Q: The target is the transcriptional regulator NarL from Enterobacterales: MGIQGVKLAEELDPDLILLDLNMPGMNGFETLDQLRLRSLSGRIVVFSVSNYSDDLITALKRGADGYLLKDMEPEELLAALKQAAAGKMVVSPTLTPILAQSLREDRSEGERDIDQLTPRERDILKLIAQGLSNKMIARKLDITESTVKVHVKHLLKKMKLKSRVEVAVWVHQQRVD

The starting design is a 76-residue minibinder: VEYSIDEDGEPVPEFQFLAAFQEQDEDILEAILRAYRRGLRQAFALNEGEEPEILEEEVERRDGVTFLRLRARRPQ

Backbone model:
Amino acid sequence: MGIQGVKLAEELDPDLILLDLNMPGMNGFETLDQLRLRSLSGRIVVFSVSNYSDDLITALKRGADGYLLKDMEPEELLAALKQAAAGKMVVSPTLTPILAQSLREDRSEGERDIDQLTPRERDILKLIAQGLSNKMIARKLDITESTVKVHVKHLLKKMKLKSRVEVAVWVHQQRVD
Amino acid sequence: VEYSIDEDGEPVPEFQFLAAFQEQDEDILEAILRAYRRGLRQAFALNEGEEPEILEEEVERRDGVTFLRLRARRPQ
């Protein structure tokens, strides 16, 4: 079942995926890993019961863009939907320092070099950091969405970044002048 | 963001939302279904009296999991 959900997500490239970490017959963290092997442009927000601190950190390290509790207030769900529907990549104040520290502590930090990307990959990296979806990148560069997805997959692998949110955080840390 | 084509041949962005959660969490399903129209009205900055156009709202329950798929766009 997780494989079918991942395949559907890859075909749709939804703006928001809400993923329960505790589904029967599915390992929610494995599902998250599988989703991140795809070059999705939307947000992946996980949710779970109130035992949150270890699960939150693990989810973020595996590429989640957000975390909600199942007993969340309706306003939190509304805010997540509103942000995703607006199409802007907004990194919450709670997530930004956690991701930034994780990237700094990563053994790969000194090995991340934008010069190892092809020119097209560098163009796409910058557009991802601006919050553009794969479709908007494809339109802006006059290439297919499928071609963008291939470039995104390759640039994420080369940069050892797990999500588009990590790209934005990493680019911001570099203070591109 | 997906898109569709309007009567004038212009692209119109679509919002797509996919959720997967435990089948017994019917209160979560109900909360999502109550909230998403309001969330989209705010996100699309719709005028008074305008509502988002709902293109798809499907619920499938399978092997203890509820799958929810929503697709919407600004009103034309």

How does it sit on the target?

A: All structures and effects here come from computation, not experiment. The binder's second strand pairs with the target's backbone from Asp15 to Asp20. Binder Phe15, Phe17 and Leu18 rest on largely nonpolar surface, and its first helix lies against target Leu77, Leu78 and Lys82.

Q: Round 1 makes the binder substitutions E2A and A19I. Glu2 forms a salt bridge with target Lys135, and Ala19 grazes target Leu18. Is the pair positive, negative or null for affinity?

A: Strongly negative, by prediction. No reliable placement emerges for the binder, so there are no contacts to explain why.

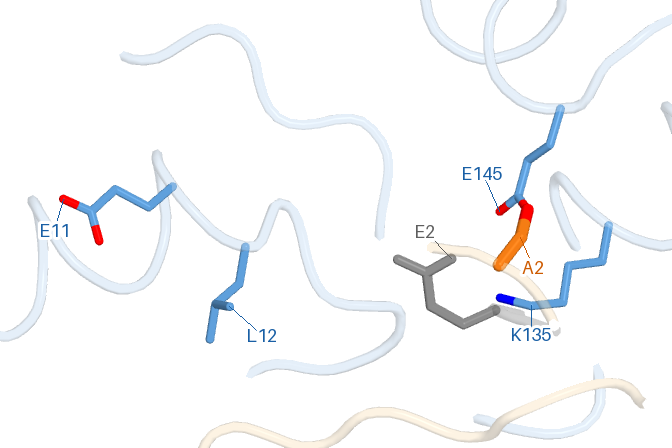
E2A is shown with the old side chain gray, the new one orange, and target Glu11, Leu12, Lys135 and Glu145 blue. Here and below, any dashes link polar atoms that lie close in one sampled model; the discussion ignores those that don't recur across predictions.

Q: Round 2 tries E2K and A19V at the same sites, plus A35L, where alanine skims target Leu78 and Leu81. Would binding get stronger?

A: No, it is predicted to weaken greatly. Binder Val19 meets target Leu18, and binder Leu35 reaches target Pro74 and Leu78, but the salt bridge goes. Charge reversal or added bulk could be responsible.

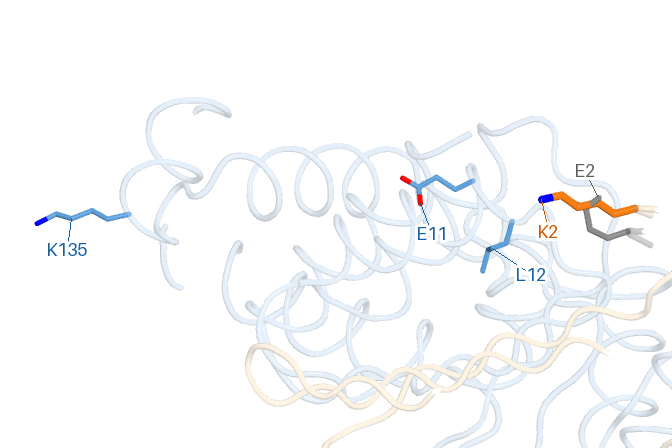
E2K is shown with target Glu11, Leu12 and Lys135.

Q: Round 3 brings I32L and R62K. Ile32 rests on target Leu77, and Arg62 brushes target Gln4. What is the predicted effect?

A: None. Binder Leu32 keeps the contact with target Leu77, and binder Lys62 stays peripheral. Both substitutions preserve the side chain's character, which probably explains the tolerance. The starting design remains the parent.

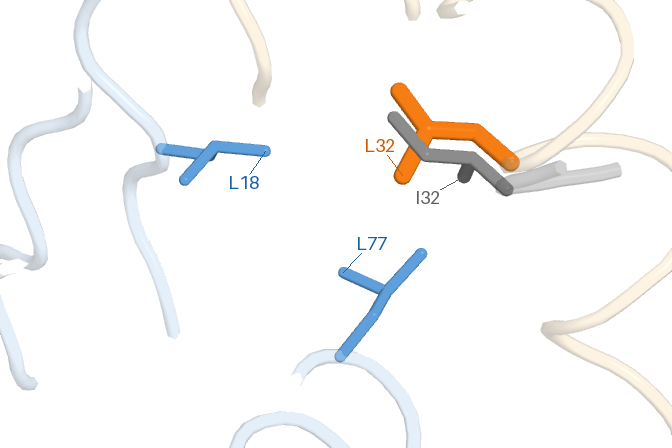
I32L appears with target Leu18 and Leu77.

Q: Round 4 combines Q16V and A35P. Gln16 hydrogen-bonds to the backbone of target Leu12, while Ala35 has only glancing contacts. How do they rate?

A: Most likely very negative for predicted affinity. Binder Val16 keeps the strand pairing without that side-chain bond, and binder Pro35 touches target Leu78. Proline cannot donate a backbone hydrogen bond, so it may disturb the helix.

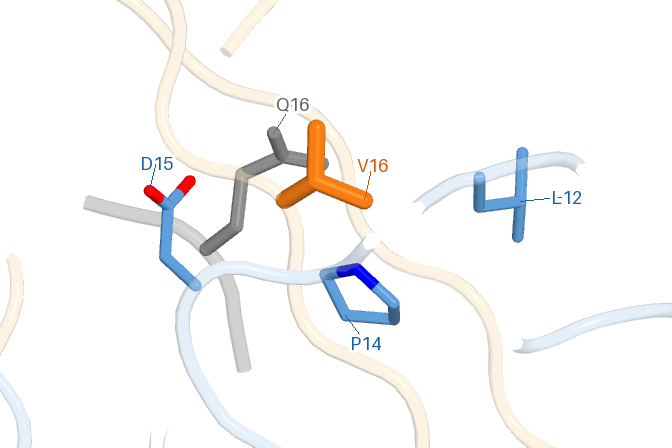
Q16V is drawn with target Leu12, Pro14 and Asp15.

Q: Round 5 has Q22Y and I28L. Gln22 hydrogen-bonds to the backbone of target Asn22, and Ile28 lies against target Phe47 and Lys70. Would the binder hold more tightly?

A: No, modelled binding stays about the same, and neither is kept. Binder Tyr22 trades that bond for contact with target Pro24, perhaps an even exchange, while binder Leu28 retains both partners.

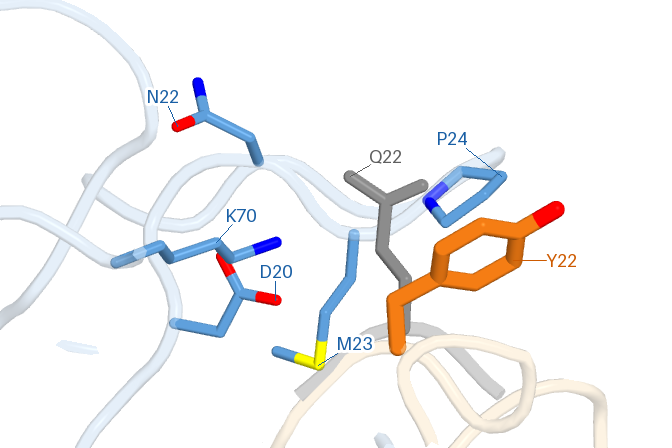
Q22Y is shown with target Asp20, Asn22 and Pro24.

Q: Round 6 makes A35G and F67W. Ala35 skims target Leu78 and Leu81, and Phe67 touches target Met1. Which word describes the computed result?

A: Improvement. Binder Trp67 settles on target Gly5, while binder Gly35 hardly meets the target. A helical glycine leaves an exposed patch that a broad ring may cover well, though neither substitution is tested alone. Both enter the parent.

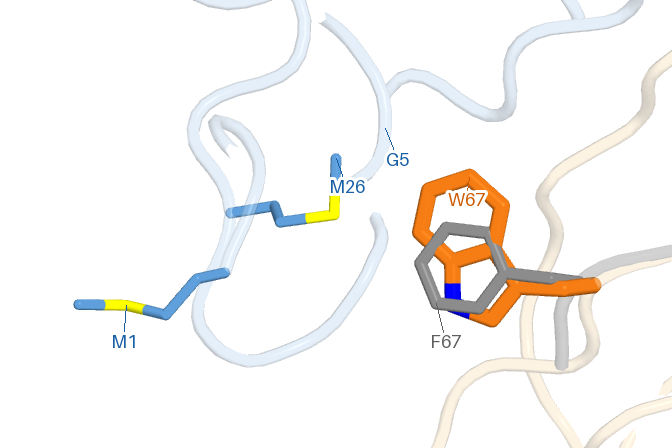
F67W appears with target Met1, Gly5 and Met26.

Q: Round 7 tries A19Y and Q22L. In this parent Ala19 sits against target Leu18, and Gln22 still bonds to target Asn22. Positive, negative or null?

A: Predicted affinity is far lower, so negative. The bound arrangement is too uncertain to read. Tyrosine may be too large for the alanine's site, but that is conjecture.

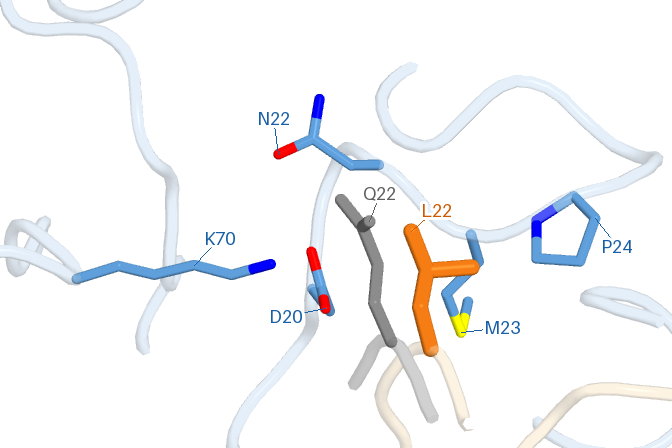
Q22L is drawn with target Asp20, Asn22 and Pro24.

Q: Round 8 combines Q16F, F17A and F21A. Gln16 bonds to target Leu12, Phe17 covers target Leu16 and Leu18, and Phe21 meets target Asp20. Would binding strengthen?

A: No, it is expected to fall sharply. Binder Phe16 keeps the strand pairing, but the new alanines scarcely reach the target and the binder shifts. Removing two rings probably leaves the interface underfilled.

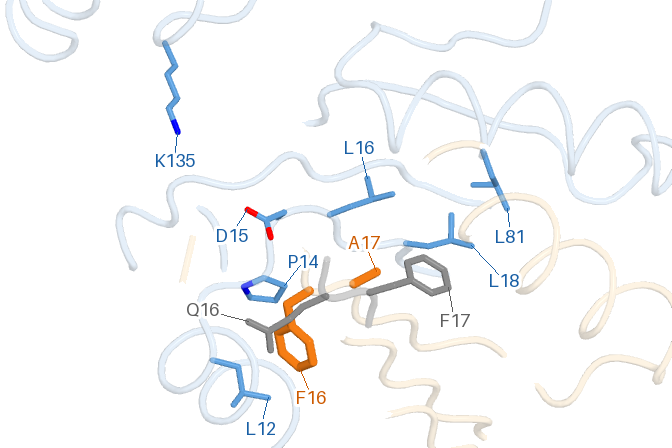
Q16F and F17A are shown with target Pro14, Leu16, Leu18 and Leu81.

Q: Round 9 brings P13E, E14D and Q16S. Pro13 and Glu14 brush target Lys135, and Gln16 contacts target Leu12 and Pro14. What is the prediction?

A: Improvement. Binder Asp14 makes a salt bridge and a backbone hydrogen bond with target Lys135, despite lying near the target's acidic Asp15 and Glu145. Binder Ser16 bonds to the backbone of target Asp15, while binder Glu13 has no lasting partner.

The binder also shifts, bringing its Val1 onto target Leu60 and Met89 and pairing its Glu2 backbone with target Val90. Shorter side chains may allow this seating, but credit cannot be divided. All three join the parent.

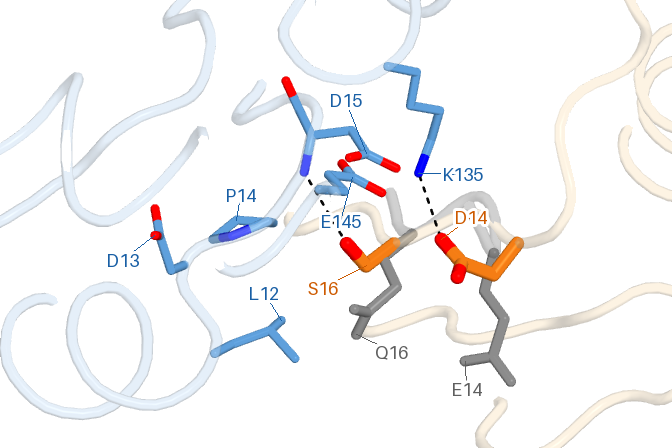
Q16S and E14D appear with target Pro14, Asp15, Lys135 and Glu145.

Q: Round 10 makes D14E, F15D and S16Q. Asp14 and Ser16 hold those new bonds, and Phe15 lies on target Asp15 and Ala85. How does the set rate?

A: Heavily negative for computed affinity. The binder docks differently: its Glu14 has no stable contact, its Asp15 bridges to target Lys135, and its Gln16 leaves the strand pairing. A carboxylate probably suits the ring's former site poorly, next to an acidic target residue.

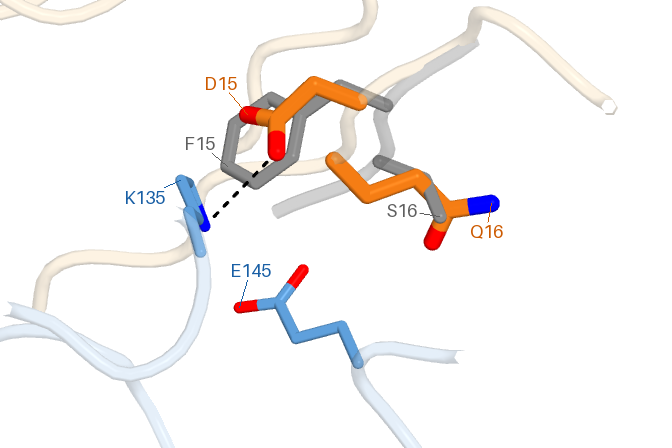
S16Q and F15D are shown with target Lys135 and Glu145, the old binder laid onto the new pose.

Q: Round 11 has I28L, I32F and R69Y. Ile28 touches target Phe47 and Lys70, Ile32 meets target Leu81, and Arg69 lies along target Leu8 and Leu12. Would these tighten binding?

A: No, the prediction is much weaker. Binder Phe32 reaches more target leucines, but binder Leu28 disengages and binder Tyr69 keeps only target Leu12. The salt bridge from binder Asp25 to target Lys70 also breaks. The bulkier residue 32 may prop the helix away.

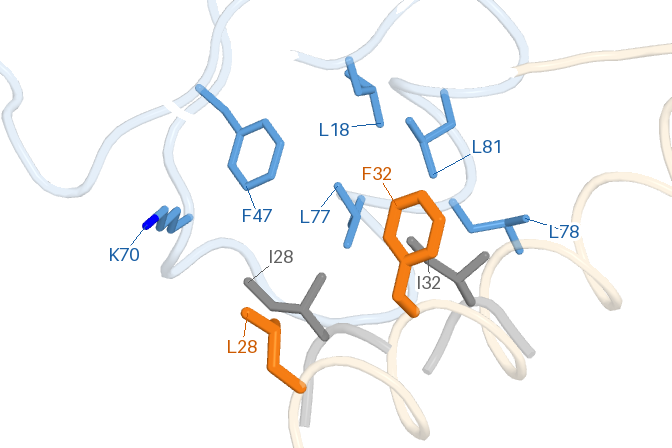
I32F and I28L are drawn with target Leu18, Phe47, Lys70, Leu77 and Leu81.

Q: Round 12 tries E10N, P11A and D14E. Glu10 touches target Arg139, Pro11 grazes it, and Asp14 pairs with target Lys135. How would you sum up the effect?

A: A steep predicted decline. Binder Asn10 and Ala11 lack stable contacts, and its Glu14 misses the salt bridge. Its N-terminus loses target Leu60, Met89 and Val90. A new bridge from binder Glu13 to target Arg139 apparently cannot compensate. Length, as well as charge, may matter at position 14.

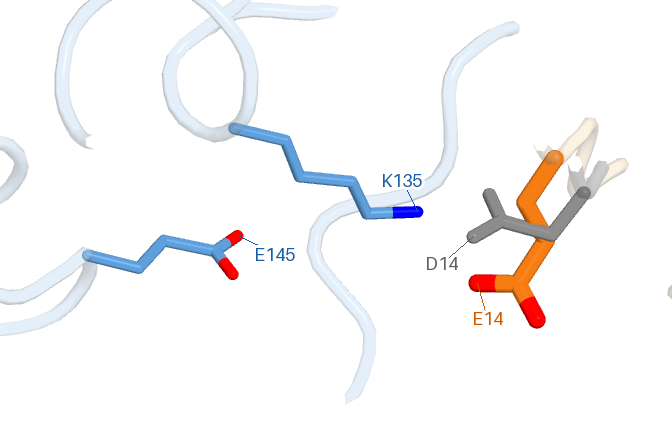
D14E appears with target Lys135 and Glu145.

Q: Round 13 combines E2Q, F17Y and I28L. Glu2 pairs with target Val90, Phe17 nestles among target Leu16, Leu18 and Leu81, and Ile28 meets target Phe47 and Lys70. What is the rating?

A: Very negative, as modelled. Binder Gln2 preserves the backbone pairing, but its Tyr17 loses target Leu81 and its Leu28 loses target Lys70. Placing a hydroxyl among leucines is a plausible cost.

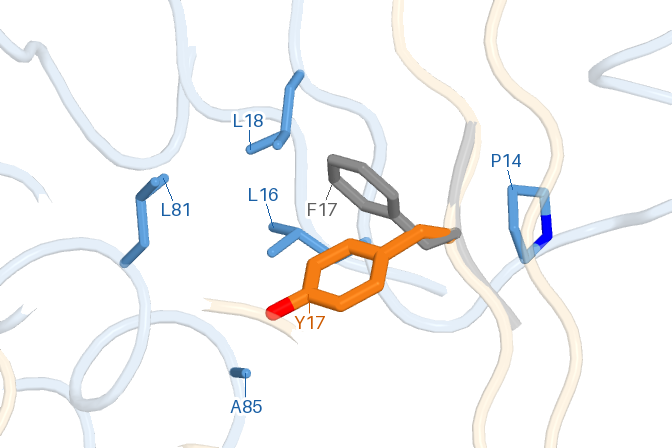
F17Y is shown with target Leu16, Leu18 and Leu81.

Q: Round 14 brings F15Y, R38H and D63V. Phe15 rests on target Asp15 and Ala85, Arg38 skims target Leu78, and Asp63 brushes target Met1 and Pro24. Would binding improve?

A: No, a large loss is predicted. Binder Tyr15 bonds to the backbone of target Ala84, binder His38 meets target Lys82, and binder Val63 stays marginal. However, the binder shifts and its Val1 leaves target Leu60 and Met89, so the local gains may cost the overall fit.

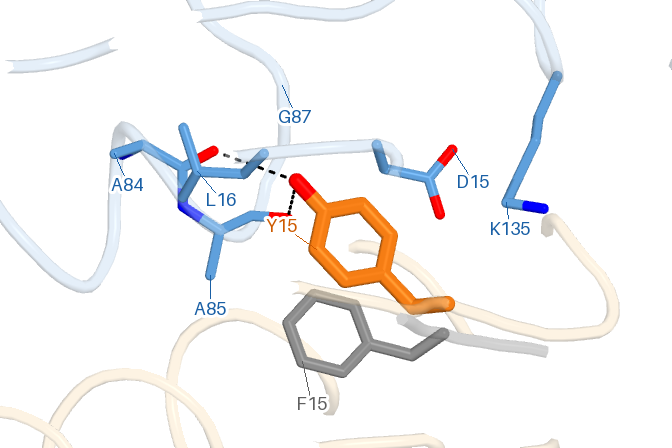
F15Y is drawn with target Asp15, Leu16, Ala84 and Ala85.

Q: Round 15 makes E10D, L18A and W67I. The old side chains touch target Arg139, Ala9 and Gly5, respectively. A verdict on the expected consequence?

A: Decline, though milder than the other losses. Binder Ala18 keeps its backbone bonds, but all three side-chain contacts fade, and binder Arg69 leaves target Leu8 and Leu12. The smaller residues probably leave that target helix poorly covered.

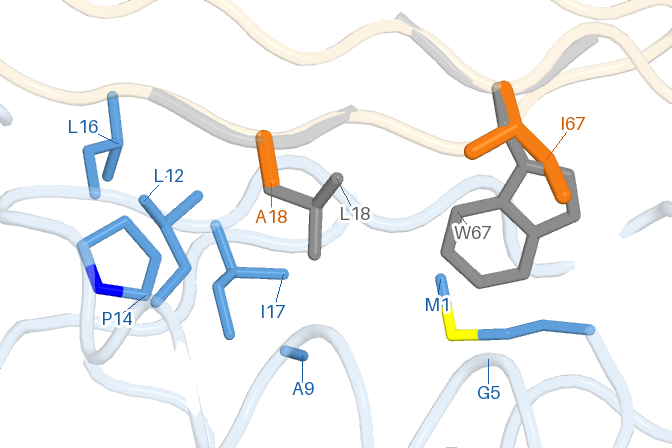
L18A and W67I appear with target Gly5, Ala9, Leu12 and Leu16.

Q: Round 16 has F15D and S16Q, retaining Asp14. Phe15 covers target Asp15 and Ala85, and Ser16 pairs with target Asp15 and Leu16. Positive, negative or null?

A: Strongly negative for predicted affinity. The binder again docks differently, with its Asp15 and Gln16 at target Lys135, so this disruption does not require D14E. Since earlier parents accommodate Gln16, F15D is the likelier cause.

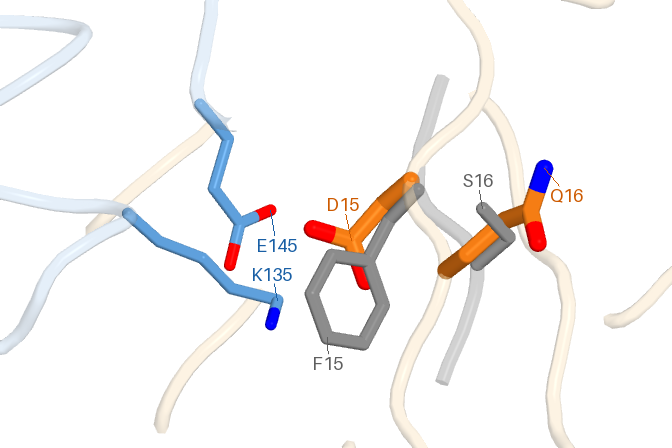
S16Q and F15D are drawn with target Lys135 and Glu145, the old binder overlaid on the new pose.

Q: Which design comes out best overall?

A: The round 9 design, which is predicted to bind better than the start and has a confidently modelled interface. It carries P13E, E14D, Q16S, A35G and F67W: VEYSIDEDGEPVEDFSFLAAFQEQDEDILEAILRGYRRGLRQAFALNEGEEPEILEEEVERRDGVTWLRLRARRPQ

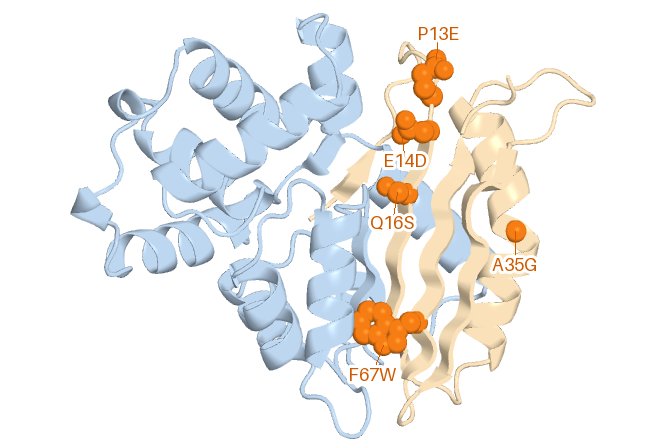
The final complex shows the target in pale blue and the binder in pale orange, with side chains that differ from the start as orange spheres.

Q: What does this target want from a binder?

A: The predictions favor a strand paired along target Asp15 to Asp20, supported by an N-terminal segment paired with target Lys88 and Val90. Because substitutions come in groups, individual preferences are inferences.

On the binder, the favored pattern is short polar residues at 14 and 16, phenylalanines at 15, 17 and 21, and Leu18 and Trp67 covering target Ala9 and Gly5. Aliphatic side chains suit binder positions 28 and 32, and small ones appear safest at 19 and 35.

The predictions discourage a charge at binder position 15, hydroxyls on the rings at 15 or 17, a longer acid at 14, proline in the first helix, and trimming the large nonpolar side chains. An extra local contact seems worth little if it unseats the rest of the binder.